Variants of an antibody Fv against Sphingobacterium MepB

The target was the MepB protein from Sphingobacterium.

Target sequence, possibly a single domain of the protein: MYFSKIKKHYLLMPVATHTNLIIRLIERLYLPVSQLQQLQFDKESSSYHAASFIAEDQNILFRKANITPKKIGQFVTLWKRNSSSGETQPFDTTDQVDRVIILVTDKDRYGVFIFSAEILRKMKIFTHENITGKRGFRVYAPWDNPENKRAMKTKEWQISYFEYLEPDRIESKSILLA

Starting antibody Fv, numbered sequentially along each chain: VH: QVQLQESGPGLVKPSETLSLTCTVSGFSIRSYTLHWVRQAPGKGLEWLGVIRLNGGTEYNTPFTSRLTISVDTSKNQFSLKLSSVTAADTAVYYCARAQIYAFDHWGQGTLVTVSS VL: EIVLTQSPDFQSVTPKEKVTITCRASQSIDVALHWYQQKPDQSPKLLIKHASPLESGIPSRFSGSGSGTDFTLTINSLEAEDAATYYCQQGIREPLTFGQGTKLEIK

Here is the predicted structure of the unmutated complex.
């Protein structure tokens, strides 16, 4: 659904520091940007470095989580806009999203969550049938140590999808500053 | 279901090139990093190198001059070539996948003996 | 290169006993330490990713802990099927490295 509506556009533009970071991470993890299909940057979610693309027949959403005041862990928005109502809504299992990649950073620590559509359905982040998903949720990196039981359970299932990143040597300062 | 399977000659002569192929199924070969790991008889595990989603390779330091890892996405295969082999290269060779650095699936391994 | 040193190299153990295997990294790897089990004539099997979380299907008698440079794998009530060689592996930077292994045998 969501990816089937994306027209084939490739961004050929000077890259701002934040956009360059996203491109470098995509190129580190996947193909060169010139070989990706339907690469788009979300203007409304710029603070979360939102992008979407197709790589090797995989429909991928990219987001960067943000540290929030006074709470352990990070928050990430994961929503789309309804074309009819103009309102935000969660992603849906019919949107043909295969993976969601969430970059987390904290000082000199970098990593990604690579979530499958199935786990996001199971954990009720994606809307499925009559069960409405979420427009955003908290993520807990291995270095986050929440003390309440609900957050601890959330961390437990999320960590299986986490991987550390070694910053690209050329872009390591850009990744650290982002 | 995710599967990886090594194939290639089990016997290689000294100074020749060891050539192995890993055939994968149940996942997209370009969605994971793909690694070769070996284990000499009675010894521990030794990481040889990786081919990344973008086609970039990195090799463990002792192998940088002798090792080539490549991928053929049309055949769902990736390969190892190790040149100028000696008896010290006798080992079980594993292919493995990771999203980045944790090996969640391994091939069954194939013994390669370097002998005259 | 990050060197991982396991202890002990070998341990003969009685069923139902608690077994502890240590892995020490030559420099901090945060919690990027993974544990594998390798039974005779088999490929390695991932048990624990990132120091403590168990992989799906791994019995709860296995547990992991540690951060920085010092890590442990614990089997709280050893079963005969746990006779194997156990490896730690750091997953923070290339070249990826393994500990030398700890072989567990049943008395």

All the structures and outcomes described here were predicted by computation, and none was measured in an experiment.

The first variant carried light V31Y, in CDR-L1, where the valine lay against target Pro142 and Tyr164. It scored far above the starting design, and the change was kept. The tyrosine held both contacts, reached target Trp143 and formed a backbone hydrogen bond with Tyr164, while light His50 also came to rest on Pro142. A broad, flat ring probably covered this patch of proline and aromatic side chains more fully than a short, branched residue could.

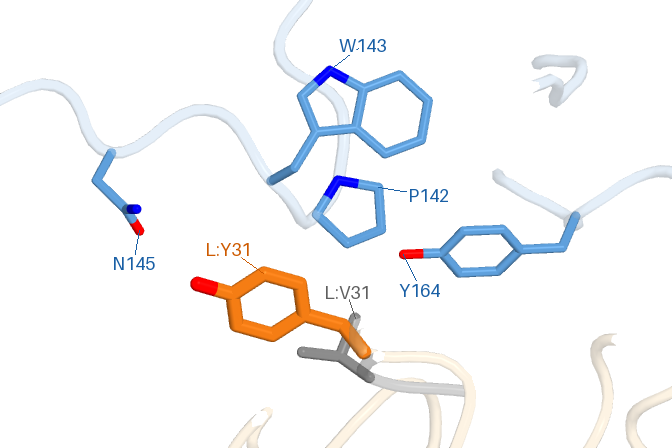
Light V31Y is shown with the old side chain in gray, the new one in orange, and target Pro142, Trp143, Asn145 and Tyr164 in blue. Only one of the repeated predictions is pictured each time, with dashes for its possible hydrogen bonds; a bond that most other predictions lack is treated as absent in the text.

Light Y31I replaced that tyrosine, with its contacts to target Pro142, Trp143 and Tyr164, by isoleucine. The variant ranked far lower than the best design so far, so tyrosine stayed. The isoleucine could not be placed reliably, leaving no contacts to interpret, but the result suggested that hydrophobic character alone was not enough here.

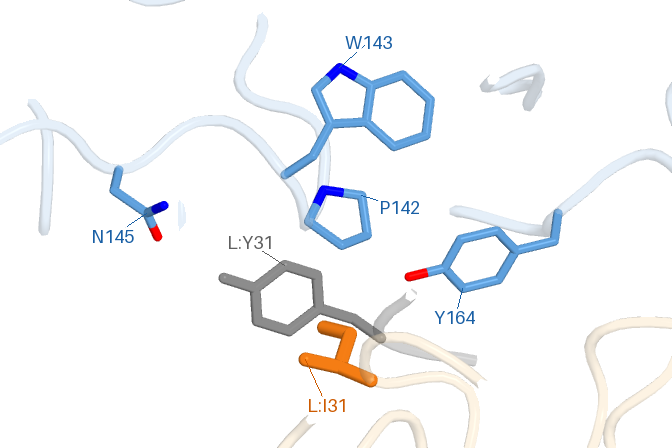
Light Y31I is shown with target Pro142, Trp143, Asn145 and Tyr164.

In CDR-L3, light E94N removed a glutamate that made a salt bridge with target Arg169 and a backbone hydrogen bond to target Glu166, whose negative charge lay close to its own. The ranking hardly moved, and the change was not adopted. Asparagine retained only the backbone hydrogen bond. The loss of an attraction and the relief of a repulsion may have roughly cancelled.

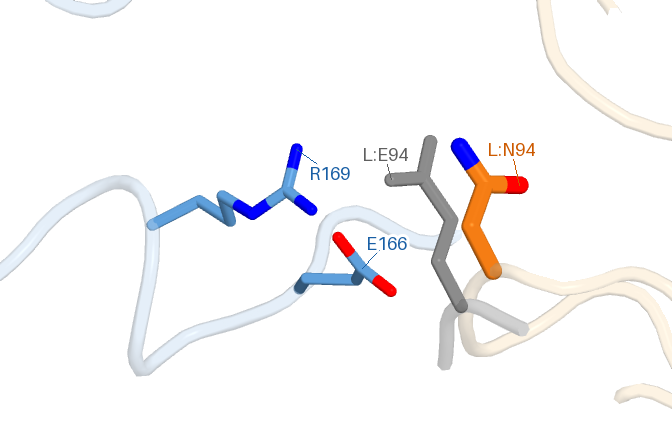
Light E94N appears beside target Glu166 and Arg169.

Heavy T33F altered a CDR-H1 threonine that had no consistent contact with the target. This change was predicted to strengthen binding and was carried forward. The phenylalanine ring settled against target Leu29, and the likely benefit was the burial of nonpolar surface that the smaller threonine had not covered.

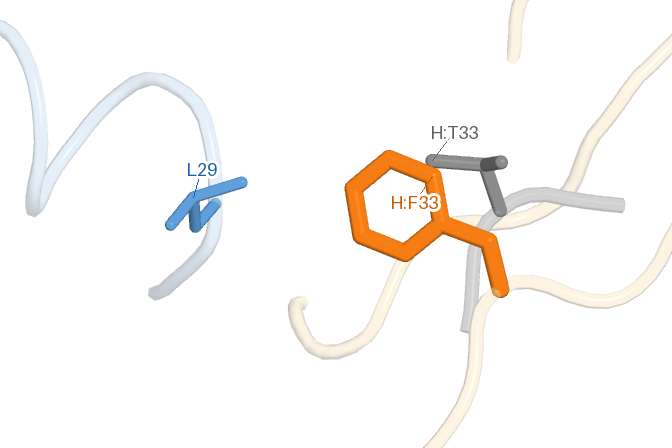
Heavy T33F is shown with target Leu29.

Light A32D put aspartate in place of a CDR-L1 alanine that rested on target Tyr164. The variant scored far below the best design so far and was dropped. Aspartate still touched Tyr164, and light His50 gained a contact with target Ile159, but light Tyr31 no longer packed against Tyr164. A carboxylate is costly to bury without a positive partner, and this one probably also disturbed the fit of the neighbouring rings.

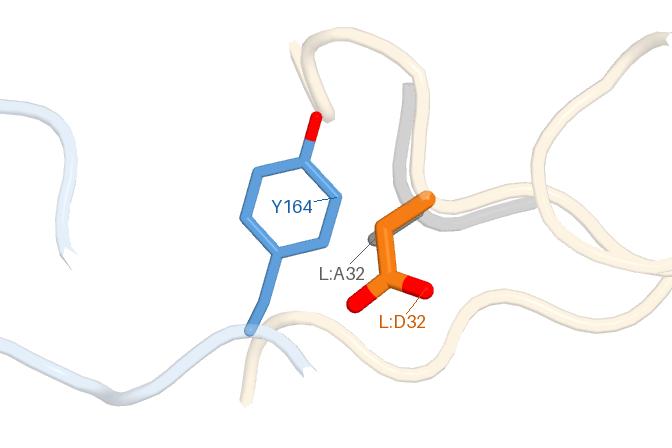
Light A32D is drawn next to target Tyr164.

In CDR-H2, heavy N54A trimmed an asparagine that hydrogen-bonded to the backbone of target Glu27 and lay against target Tyr30 and Leu31. The variant ranked higher and became the best design so far. Alanine gave up the hydrogen bond but preserved the packing. Next to it, heavy Leu53 formed a backbone-to-backbone hydrogen bond with target Leu29, and farther away heavy Ile100 reached target Leu165. Removing the amide may have let the loop seat itself more favorably, outweighing the bond that was lost.

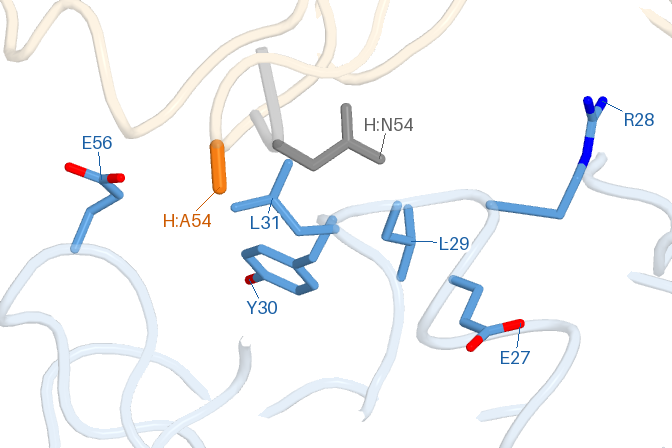
Heavy N54A is shown with target Glu27, Arg28, Leu29, Tyr30, Leu31 and Glu56.

Heavy I100W enlarged a CDR-H3 isoleucine that sat among target Leu29, Ile114, Glu163 and Leu165. The change was predicted to weaken binding greatly and was discarded. Tryptophan touched target Val112 in place of Ile114 and made a backbone hydrogen bond to Glu163. However, the backbone bonds from heavy Leu53 to target Leu29 and from heavy Ala102 to target Glu163 disappeared, as did a salt bridge between light Arg93 and target Glu166, although CDR-L3 made other contacts with that glutamate. The indole seemed too large to fit without displacing its surroundings.

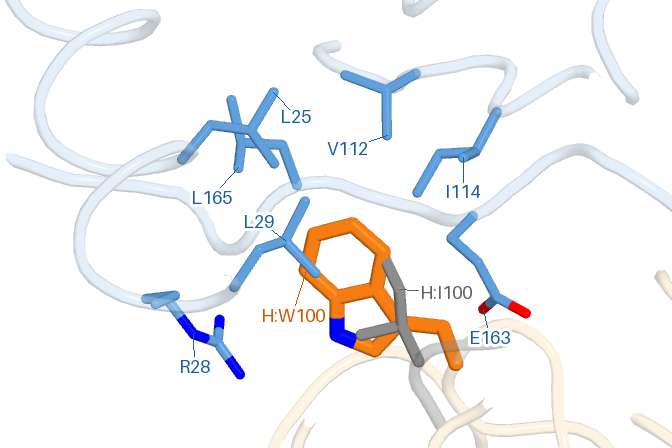
Heavy I100W is shown among target residues including Leu29, Val112, Ile114, Glu163 and Leu165.

At the adjacent position, heavy Y101N replaced a tyrosine that hydrogen-bonded to target Arg28 and, through its backbone, to target Glu163. This variant scored below the best design so far, and tyrosine was retained. Asparagine kept the backbone bond but did not reach Arg28. Heavy Ile100 also lost touch with target Leu165 and heavy Ala102 lost its bond to Glu163, while heavy Ser31 gained one to target Gln58. The tyrosine probably both spanned the gap to Arg28 and braced CDR-H3.

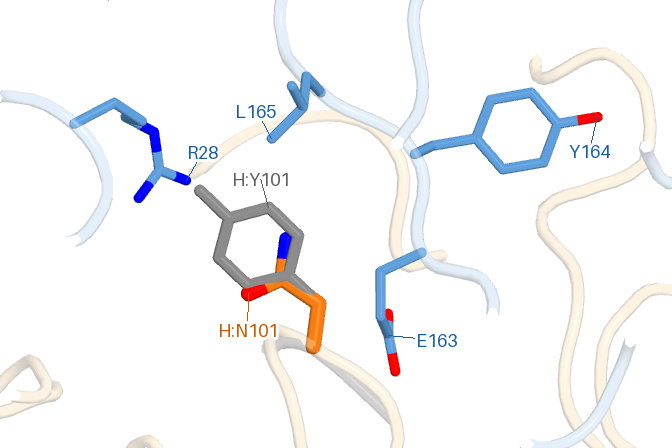
Heavy Y101N appears with target Arg28, Glu163, Tyr164 and Leu165.

Heavy I100T substituted a smaller, polar residue for the isoleucine lying against target Leu29, Ile114, Glu163 and Leu165. It ranked far lower and was not kept. Threonine touched Glu163 and hydrogen-bonded to it, but the contacts with the aliphatic side chains were gone, along with the backbone bond from heavy Ala102 to Glu163. Taken with the tryptophan result, this pointed to a site that needed nonpolar bulk of about the size of isoleucine.

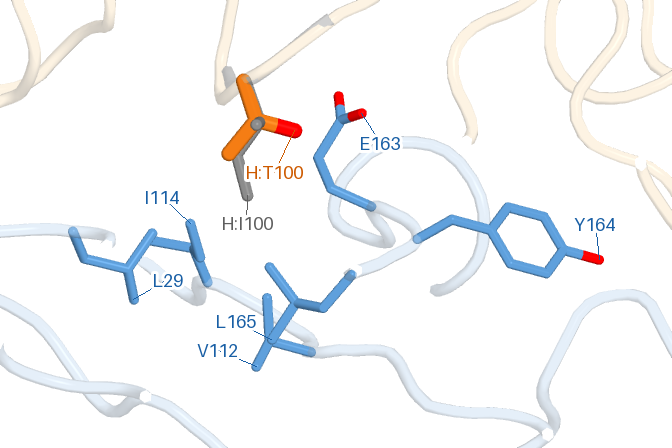
Heavy I100T is drawn with target Leu29, Val112, Ile114, Glu163, Tyr164 and Leu165.

Heavy G55W added a side chain to a CDR-H2 glycine that only grazed target Leu31. Binding was predicted to weaken sharply, so glycine remained. Despite its size, tryptophan merely brushed target Glu27, Arg28, Tyr30 and Pro32. New contacts arose elsewhere with target Glu166 and Arg169, but heavy Arg30 and Leu53 lost their hydrogen bonds to the target backbone, and heavy Ile100 parted from target Ile114. Such scattered effects suggested that the Fv had shifted to make room.

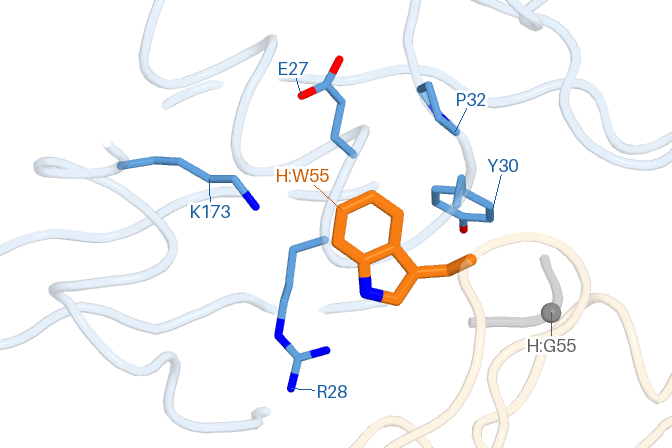
Heavy G55W is shown near target Glu27, Arg28, Tyr30 and Pro32, with the previous binder superimposed on the new pose.

In CDR-H1, heavy R30G removed an arginine that lay against target Glu56, hydrogen-bonded to its backbone and formed a salt bridge with target Asp57. The variant scored about level with the best design so far and was not taken forward. Glycine had no lasting contact with the target. The arginine's interactions may have been worth little overall, as is common when a flexible, charged side chain competes with water.

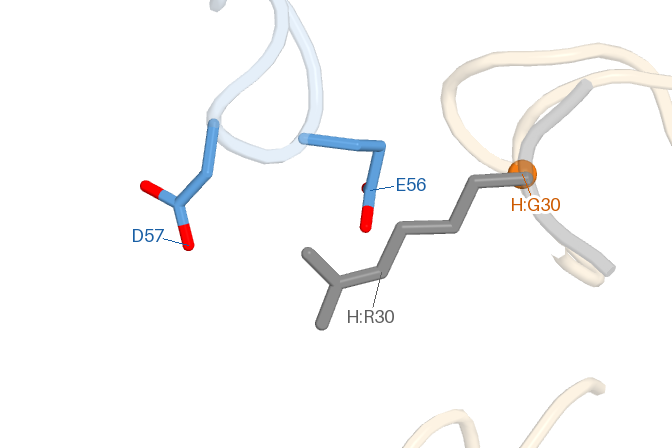
Heavy R30G appears beside target Glu56 and Asp57.

Heavy Q99Y changed a CDR-H3 glutamine that hydrogen-bonded to the backbone of target Ile114 and rested against target Glu163. It ranked lower and was set aside. Tyrosine gave up both interactions and leaned on target Tyr161 instead. Its long, rigid side chain perhaps could not fit the space next to Ile114 and Glu163.

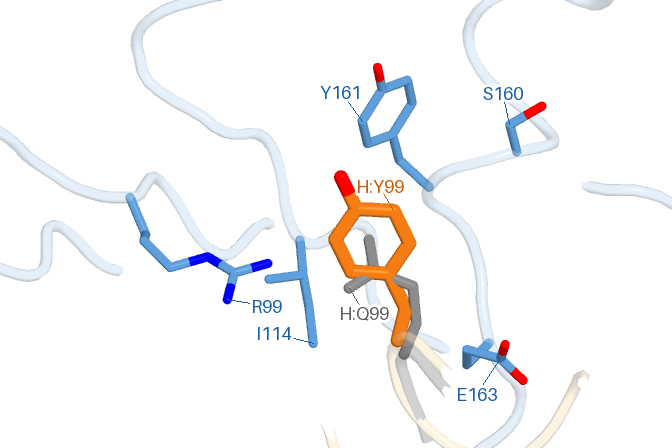
Heavy Q99Y is shown with target Arg99, Ile114, Ser160, Tyr161 and Glu163.

Heavy A54M lengthened the alanine that touched target Tyr30 and Leu31. Predicted binding was essentially unchanged, and alanine stayed. Methionine kept the Tyr30 contact and extended to target Gln35, Ala55 and Glu56 in place of Leu31, while light His50 lost contact with target Tyr164. There was apparently room for a longer side chain, but little net reward for filling it.

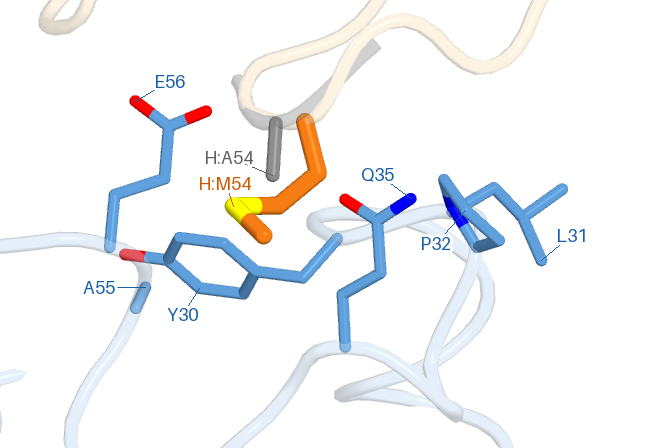
Heavy A54M is drawn with target Tyr30, Leu31, Pro32, Gln35, Ala55 and Glu56.

Heavy A54G took the same alanine's methyl group away from target Tyr30 and Leu31. This variant ranked alongside the best design so far and did not replace it. Glycine made only glancing contact with target Leu29, Tyr30, Leu31 and Glu56. Since glycine, alanine and methionine fared alike, the earlier gain here probably came from removing asparagine more than from any packing by alanine.

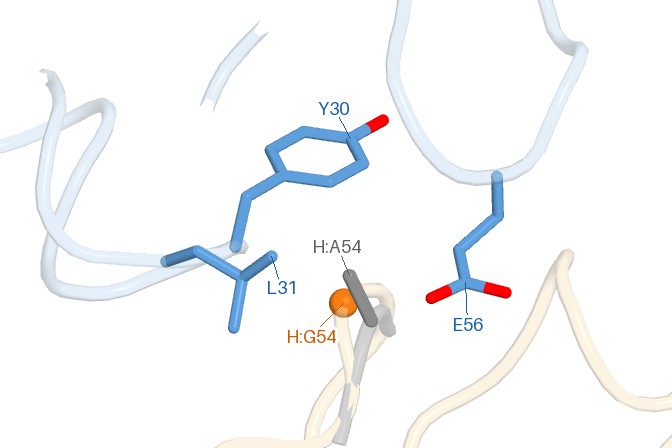
Heavy A54G appears with target Tyr30, Leu31 and Glu56.

Heavy Q99L exchanged the glutamine that bonded to the backbone of target Ile114 and touched target Glu163 for leucine. The variant scored above the best design so far and took its place. Leucine nestled among target Ile114, Tyr161 and Glu163, and light Lys49 and Arg93 gained packing against target Glu163 and Glu166, respectively. Unlike tyrosine, it reached Tyr161 without leaving the other residues, which suggested that a compact nonpolar fit was worth more here than the glutamine's hydrogen bond.

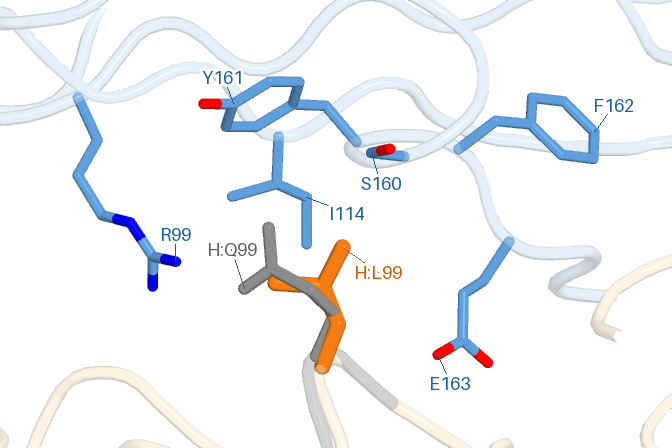
Heavy Q99L is shown with target Arg99, Ile114, Ser160, Tyr161, Phe162 and Glu163.

Heavy G55L placed leucine at the glycine that lightly touched target Leu31. The change was predicted to weaken binding and was left out. Leucine lay against target Glu27, Arg28 and Leu29, and heavy Arg52 gained contacts with target Leu29 and Tyr30. In CDR-H1, however, heavy Arg30 lost its polar links to target Glu56 and Asp57, and heavy Ser31 lost its backbone bond to target Arg99. As with tryptophan, added bulk seemed to shift the binder, though the loop may also have depended on backbone angles that glycine adopts most easily.

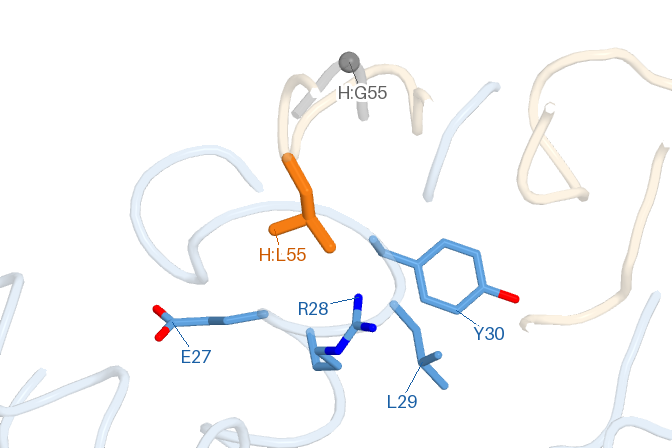
Heavy G55L is shown near target Glu27, Arg28, Leu29 and Tyr30, with the previous binder overlaid on the new pose.

Light Y31F removed the hydroxyl from the tyrosine that covered target Pro142, Trp143 and Tyr164 and made a backbone hydrogen bond to Tyr164. The two designs scored about the same, and tyrosine was kept. Phenylalanine reproduced all of these contacts. Set beside valine and isoleucine, it implied that the aromatic ring mattered and the hydroxyl added little.

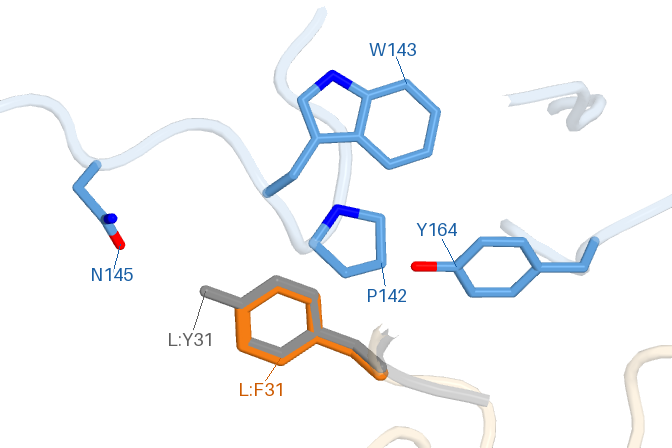
Light Y31F is drawn with target Pro142, Trp143, Asn145 and Tyr164.

The best design overall combined light V31Y with heavy T33F/N54A/Q99L. It ranked far higher than the starting design, and its interface was predicted with confidence.

Its sequence was: VH: QVQLQESGPGLVKPSETLSLTCTVSGFSIRSYFLHWVRQAPGKGLEWLGVIRLAGGTEYNTPFTSRLTISVDTSKNQFSLKLSSVTAADTAVYYCARALIYAFDHWGQGTLVTVSS VL: EIVLTQSPDFQSVTPKEKVTITCRASQSIDYALHWYQQKPDQSPKLLIKHASPLESGIPSRFSGSGSGTDFTLTINSLEAEDAATYYCQQGIREPLTFGQGTKLEIK

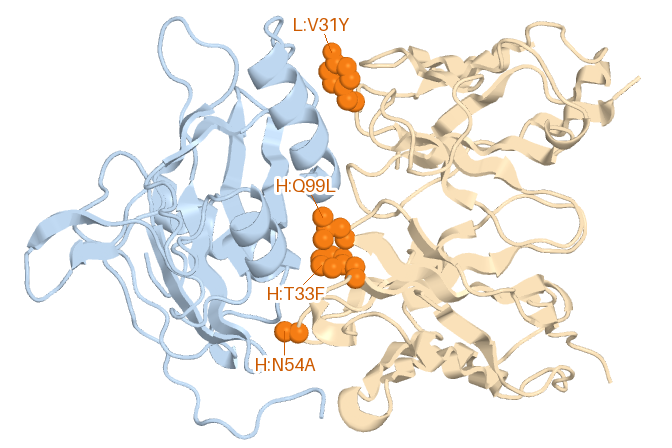
The whole final complex is shown with the target in pale blue, the binder in pale orange, and the side chains that differ from the start as orange spheres.

Against this target, the predictions favored well-fitted nonpolar contacts in two regions. At target Pro142, Trp143 and Tyr164, they favored tyrosine or phenylalanine at light 31, beside a small, uncharged alanine at light 32. Across target Leu29, Ile114, Tyr161 and Leu165, they favored medium-sized aliphatic residues, heavy Leu99 and Ile100, with heavy Phe33 also covering Leu29. Backbone hydrogen bonds from CDR-H3 to target Glu163 and from heavy Leu53 to target Leu29 accompanied this packing, and heavy Tyr101, reaching target Arg28, was preferred to asparagine.

The predictions were largely indifferent to losing the salt bridges of heavy Arg30 or light Glu94, and accepted glycine, alanine or methionine at heavy 54. They disfavored valine or isoleucine at light 31, aspartate at light 32, asparagine at heavy 54, bulky replacements for heavy Gly55, tyrosine at heavy 99, and either an oversized or a small polar side chain at heavy 100.